# Fitting a nanobody to the strands and loops of ParB

This site posed a problem of mixed chemistry: hydrophobic side chains lay among polar groups and exposed backbone, and a binder had to cover the former without stranding the latter. The target was the chromosome partitioning protein ParB from an Anaerolineales bacterium, possibly a single domain of it, and the binder was a nanobody. All structures and binding outcomes here were computed, not measured.

Target sequence: MQTFTNTTDGIKRIWDVEKLWEIAGQLPIKDVPLESISNLDEVSWFGAAPDENPTCRRVADHAKRIYEANFDHPVILSSAGWVMDGMHRVCKAYLLGWSTIKAVQFNLDPEPNEIIYSQE

Starting nanobody: QVQLQESGGGLVQAGGSLRLSCAASGSTSRMNTAGWYRQAPGKQRELLASILLIGTTDYADSVKDRFTISRDNAKNTVYLQINSLKPEDTAVYYCNSLIPLGRMQVGDYWGQGTQVTVSS

In silico complex, binder last:
């Protein structure tokens, strides 16, 4: 449940968020403008598949996670600037009208903990 | 279409300085992690300096005391100040940047290069 996943060219890459934090804990924390975090304008959590549709229940579940999010930890950004952990915190900061959020960024992204290739 | 353009190269006497610029153009392209490289004739391209969106920098040992990378995110521009130039710094200098492309995809872009020639 505590994973970050990115699918590119039919290859699903999975990072364990706890292991990301073992590495990220050593990185400098900076204030980052929310306008620089492209994920706010991207589809996340949902998709076209039936088990990924944004049903009212699923939307409400994410709204609850946003409401309950705290800012005790910085957001983790990949080298390309994608959010690897903290997307609910980013959404909460947006709703609160903040201009910045605390983040760390990898210079070199950690290797995925698991790679799943598409069938055939 | 995203394009990176280097400028600021030229002929300079040993001991002199130049400021190289790399600007990204295109619709909504925003440079994220960026770097400066150089390639002298007959040699491999080498990384000189990198800078993250959040401002963290890293330098090759060979240039650490003489080169400074910086960025102006409002202008979508990255700079390399190159001081105390030596004839062995003669090379084509290239800008590189990771640029998020939506759907968590990443583009890896290079400029065409700017020539730096240091006369003895």
């Amino acid at each position: 449940m505590q994973t970050f996943t990115n699918t590119t060219d039919g290859i699903k890459r999975i990072w364990d968020v706890e292991k990301l934090w073992e590495i990220a804990g050593q990185l400098p924390i900076k204030d980052v403008p929310l306008e620089s975090i492209s994920n706010l304008d991207e589809v996340s959590w949902f998709g076209a598949a039936p088990d990924e549709n944004p049903t009212c229940r699923r939307v409400a579940d994410h709204a609850k996670r946003i409401y309950e999010a705290n800012f005790d930890h910085p957001v983790i950004l990949s080298s390309a600037g994608w959010v690897m952990d903290g997307m609910h915190r980013v959404c909460k900061a947006y709703l609160l009208g903040w201009s910045t959020i605390k983040a760390v960024q990898f210079n070199l992204d950690p290797e995925p903990n698991e790679i799943i290739y598409s069938q055939e | 279409q995203v394009q990176l353009q280097e400028s600021g190269g030229g002929l300079v006497q040993a001991g002199g300085s130049l400021r190289l610029s790399c600007a990204a153009s295109g619709s909504t392209s925003r440079m994220n992690t960026a770097g400066w490289y150089r390639q002298a004739p007959g040699k491999q391209r080498e990384l000189l300096a990198s800078i993250l969106l959040i401002g963290t920098t890293d330098y090759a040992d060979s240039v650490k005391d003489r080169f400074t990378i910086s960025r102006d995110n409002a202008k979508n521009t990255v700079y390399l100040q190159i001081n105390s130039l030596k004839p062995e710094d003669t090379a084509v200098y290239y800008c590189n940047s990771l640029i998020p492309l939506g759907r968590m995809q990443v583009g890896d872009y290079w400029g065409q290069g700017t020539q730096v020639t240091v006369s003895s």

Numbering is sequential along each chain, with no antibody scheme applied. Each candidate carried one nanobody mutation and was compared with the working design, the best up to that point.

## 1. M104G

In CDR3, M104 lay against target F4, N6 and W82. With glycine there, the nanobody was predicted to bind more weakly than the starting design. No reliable binding mode emerged, probably because nothing remained to cover the two aromatic rings.

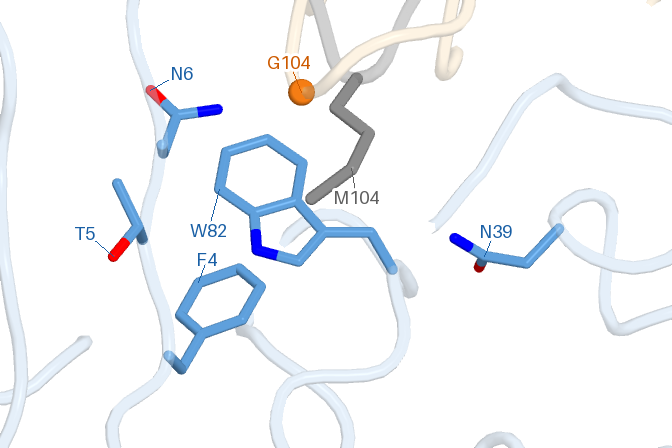
M104G near target F4, N6 and W82, with the old side chain gray, the new one orange and target residues blue. The close-ups each come from a single predicted structure, whose polar contacts are dashed; a bond that most other predictions lack is treated as absent in the text.

## 2. P100A

P100, also in CDR3, rested on target W82. With alanine in place, predicted binding was worse, and the complex could not be modelled with confidence. Proline offers a ring to stack on tryptophan and also restrains its loop, so either loss may have mattered.

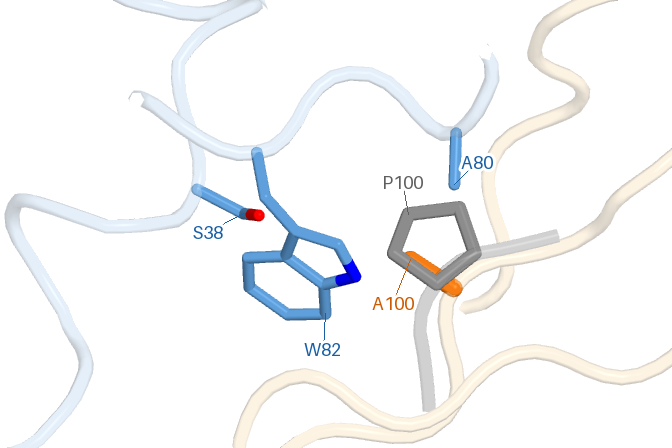
P100A with target S38, A80 and W82.

## 3. Q105R

The nanobody's Q105, in CDR3, touched target T8 and hydrogen-bonded through its backbone to target W82. In the arginine variant, the predicted interaction was essentially preserved. The backbone bond survived while the T8 contact disappeared, suggesting that the main chain mattered more here. The mutation was not kept.

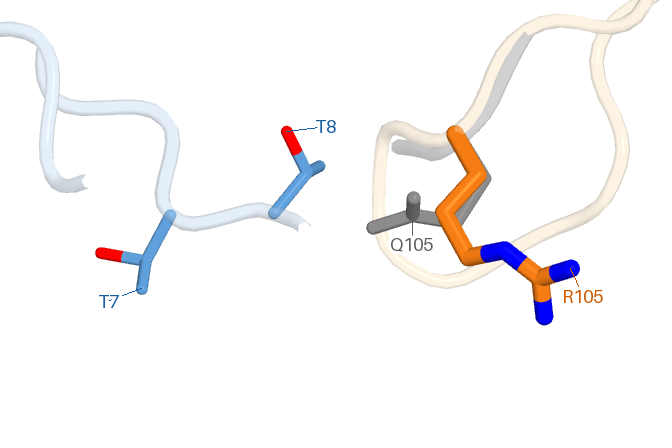
Q105R beside target T7 and T8.

## 4. N32G

In CDR1, N32 leaned on target A80 and hydrogen-bonded to both the A80 backbone and target Q105. Changing it to glycine was predicted to make binding far stronger, and this became the working design.

G32 only grazed target S79 and A80, but neighbouring T33 gained a backbone-to-backbone hydrogen bond with S79. Glycine's small size and flexibility probably let the two main chains meet, which appeared to be worth more than the asparagine's bonds.

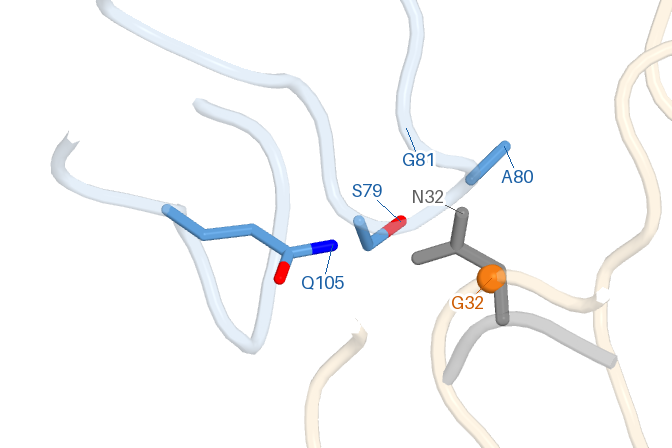
N32G with target S79, A80 and Q105.

## 5. M104V

In the new working design, M104 contacted target F4 and W82 and made a backbone hydrogen bond to W82. The valine candidate was predicted to bind far more weakly, and its placement was uncertain. Valine is hydrophobic but short and branched, and perhaps could not reach across both rings.

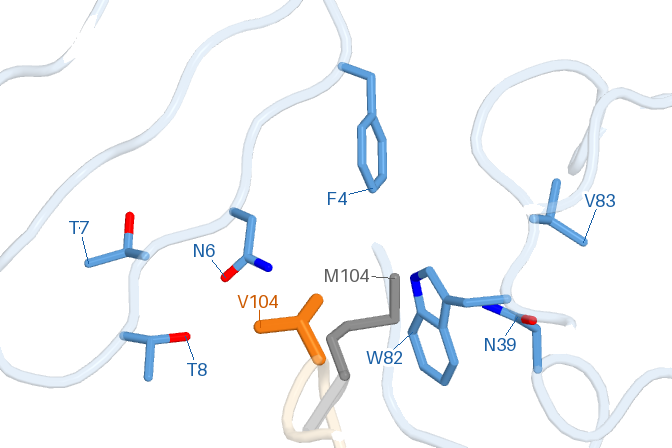
M104V near target F4, N6 and W82.

## 6. M104I

The same methionine, lying on target F4 and W82, was next replaced with isoleucine. Modelled binding was far worse, again without a dependable pose. Taken with glycine and valine, this suggested that the position needed methionine's long, flexible chain, and that hydrophobicity alone was insufficient.

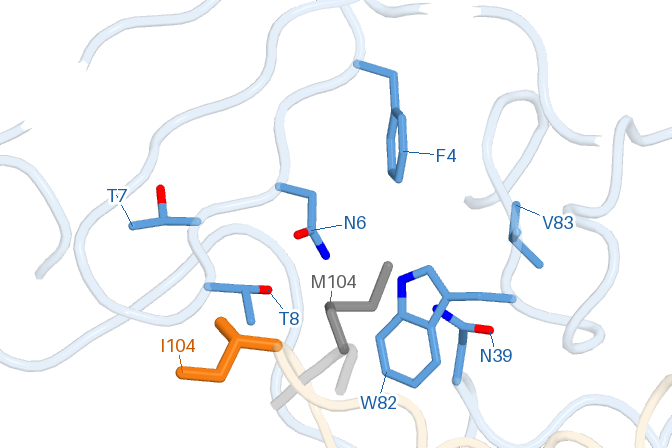
M104I with target F4, N6 and W82.

## 7. L53T

In CDR2, L53 sat against S36 in a target helix while its backbone hydrogen-bonded to target Q105. In the threonine variant, the predicted interaction was greatly weakened. No trustworthy pose was available to inspect, but a shorter, more polar side chain may have fitted poorly where leucine had lain.

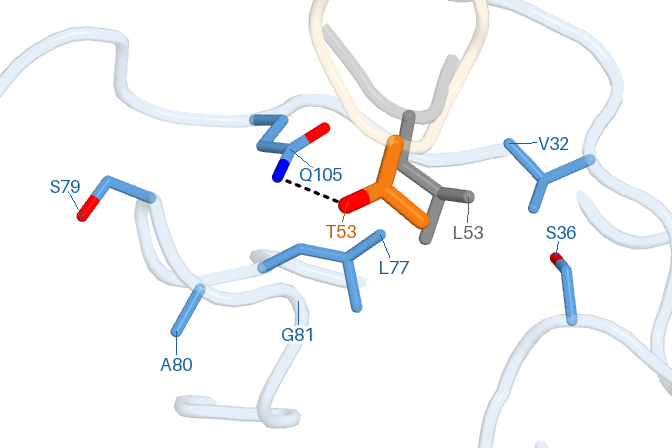
L53T among target V32, S36, L77 and Q105.

## 8. R103V

R103 in CDR3 made only glancing contact with target N6 and E42. Mutated to valine, the nanobody was expected to bind far less strongly, and it found no convincing position on the target. Such faint contacts did not explain the loss; branching close to the backbone may have disfavoured the loop's conformation.

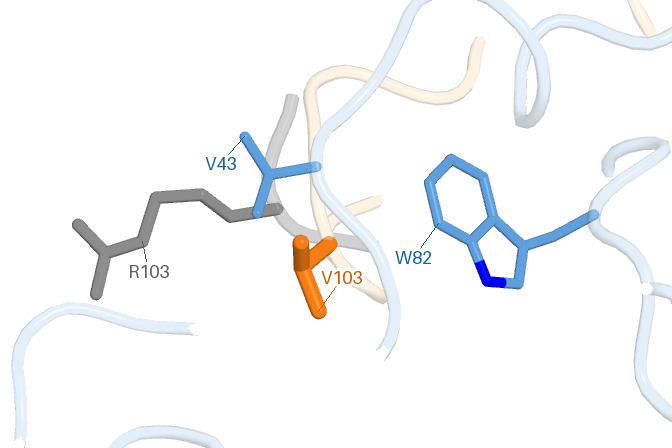
R103V near target V43 and W82.

## 9. L101I

L101 in CDR3 just brushed target W82. The isoleucine candidate was predicted to bind about as strongly as the working design and was not kept. It brushed W82 in the same way, consistent with a peripheral position that tolerated a change of shape.

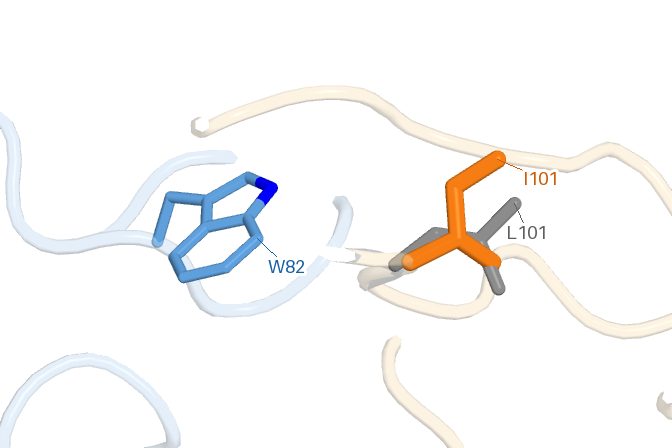
L101I beside target W82.

## 10. T33R

In CDR1, T33 held the target S79 backbone through two hydrogen bonds, one from its main chain and one from its side chain. With arginine in place, predicted binding was far better, and the working design now carried both N32G and T33R.

R33 kept the main-chain bond and gave up the other, instead lying against target N107 and hydrogen-bonding to its backbone. Arginine's length and hydrogen-bond donors probably helped by linking two target loops. No salt bridge was seen.

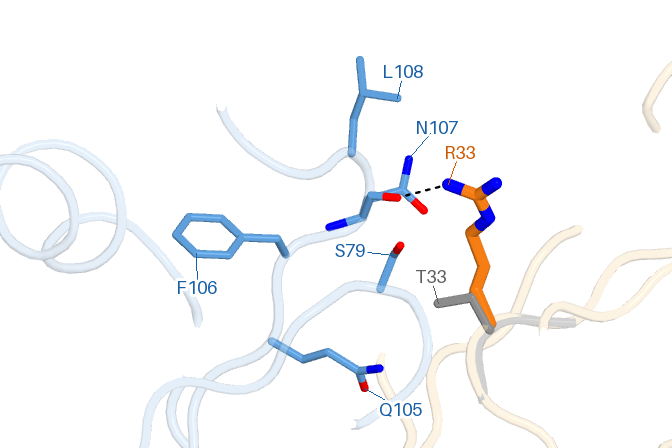
T33R with target S79, F106 and N107.

## 11. R103G

In this working design, the backbone of R103 hydrogen-bonded to target E42. In the glycine variant, the computed interaction was about the same, and arginine was retained. The E42 bond persisted, so the charged side chain seemed dispensable. Although valine had been tested in an earlier design, the contrast suggested that its penalty came from its branched shape.

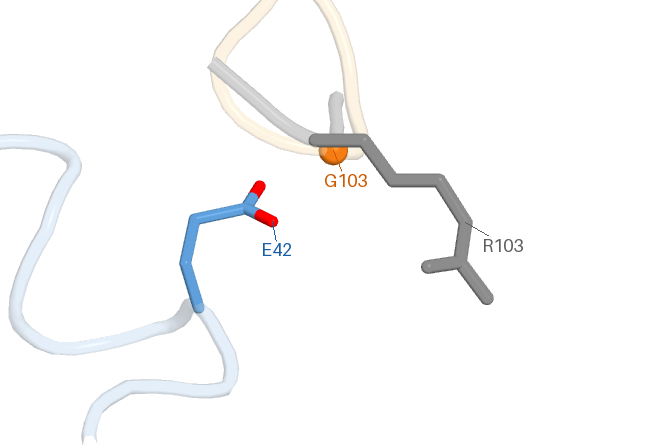
R103G beside target E42.

## 12. L98T

L98 in CDR3 covered target S79 and A80. Changing it to threonine was predicted to make binding far weaker.

T98 reached only A80, and contacts shifted elsewhere. Nanobody R33 traded its bond to the target N107 backbone for one to the side chain, and L53 left target S36. Nanobody S50 gained a hydrogen bond to N107, and L52 met target F106. These gains did not compensate, suggesting that leucine's bulk helped seat the whole interface.

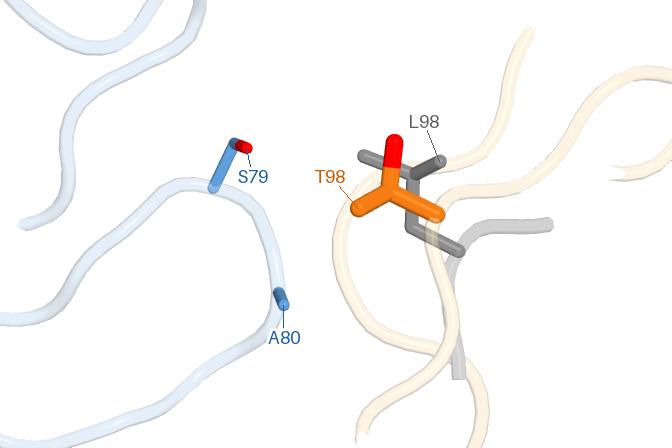
L98T against target S79 and A80.

## 13. I54L

In CDR2, I54 nestled among target K30, V32, V104 and Q105, with a backbone hydrogen bond to that glutamine. The leucine candidate was predicted to bind more weakly than the working design. It kept all these contacts and added target L77 and A103, so the contacts alone did not explain the result. Isoleucine's shape, or its preference for an extended backbone, may have suited these strands better.

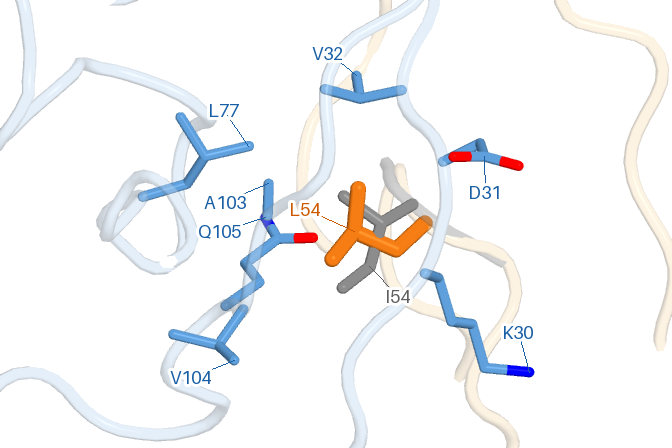
I54L among target K30, V32, L77, A103, V104 and Q105.

## 14. S50T

S50 in CDR2 lay at the very edge of contact with target N107. With threonine in place, modelled binding was about the same, and the mutation was not adopted. T50 did hydrogen-bond to N107, but such a bond may gain little over the bonds to water that it replaces.

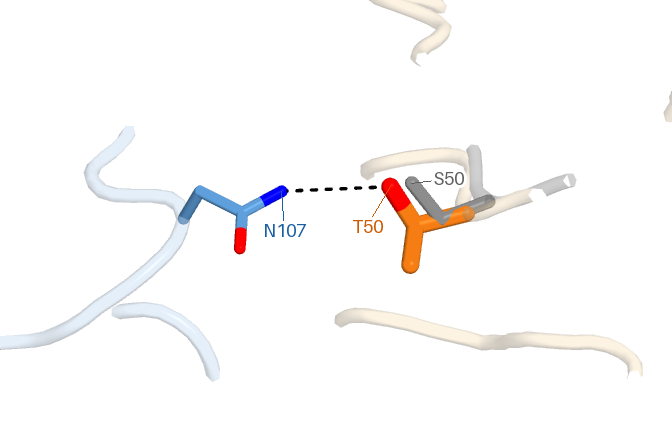
S50T beside target N107.

## 15. L52A

L52 in CDR2 lay across target Q105 and N107. In the alanine variant, the predicted interaction was greatly weakened, and the docking became unreliable. Even polar residues offer carbon surface to rest against, and a lone methyl group was probably too small to reach it.

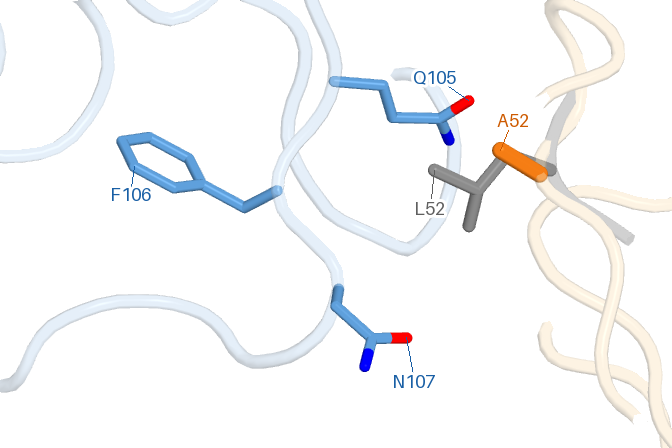
L52A with target Q105, F106 and N107.

## 16. L53Y

L53, still touching target S36 and bonded through its backbone to target Q105, was changed to tyrosine. The nanobody was expected to bind far less strongly. Both contacts remained, leaving the loss unexplained. Since the smaller threonine had also fared badly, the position probably favoured leucine's intermediate size and nonpolar character.

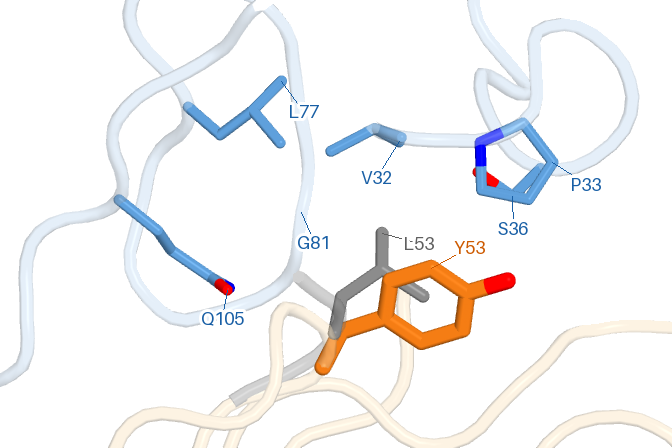
L53Y among target V32, P33, S36 and Q105.

## What this target wants from a binder

The best design combined N32G and T33R. It was predicted to bind far more strongly than the starting nanobody, with a confidently modelled interface.

Final nanobody: QVQLQESGGGLVQAGGSLRLSCAASGSTSRMGRAGWYRQAPGKQRELLASILLIGTTDYADSVKDRFTISRDNAKNTVYLQINSLKPEDTAVYYCNSLIPLGRMQVGDYWGQGTQVTVSS

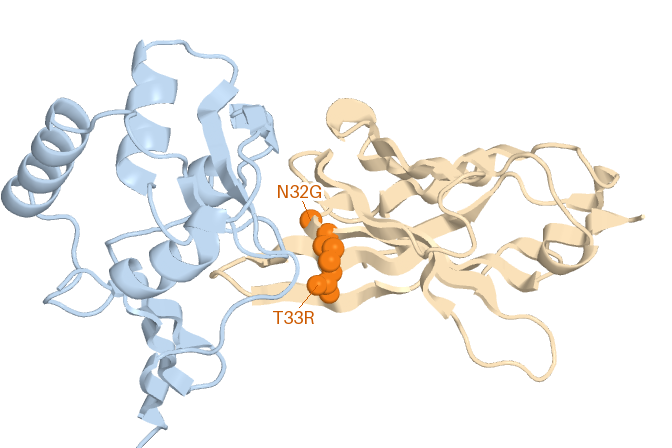
The final complex, with the target pale blue, the nanobody pale orange and the side chains that differ from the start as orange spheres.

In CDR1, the predictions favoured glycine at 32, apparently allowing main-chain pairing with target S79, and arginine at 33 to reach target N107. In CDR2, they favoured aliphatic side chains of particular shapes: L52 across target Q105 and N107, L53 against target S36, and I54 on the strands around target V32 and V104. In CDR3, they favoured L98 over target S79 and A80, P100 on target W82, and the long, unbranched M104 spanning target F4 and W82.

Nanobody positions 50, 101 and 105 each tolerated the one substitution tried. Position 103, which bonded to target E42 through its backbone, accepted glycine but not valine.

The predictions argued against shrinking the hydrophobic anchors, placing residues branched next to the backbone at 103 or 104, or putting threonine or tyrosine at 53. Extra contacts did not by themselves improve predicted binding: this site appeared to reward backbone hydrogen bonds supported by closely fitting side chains.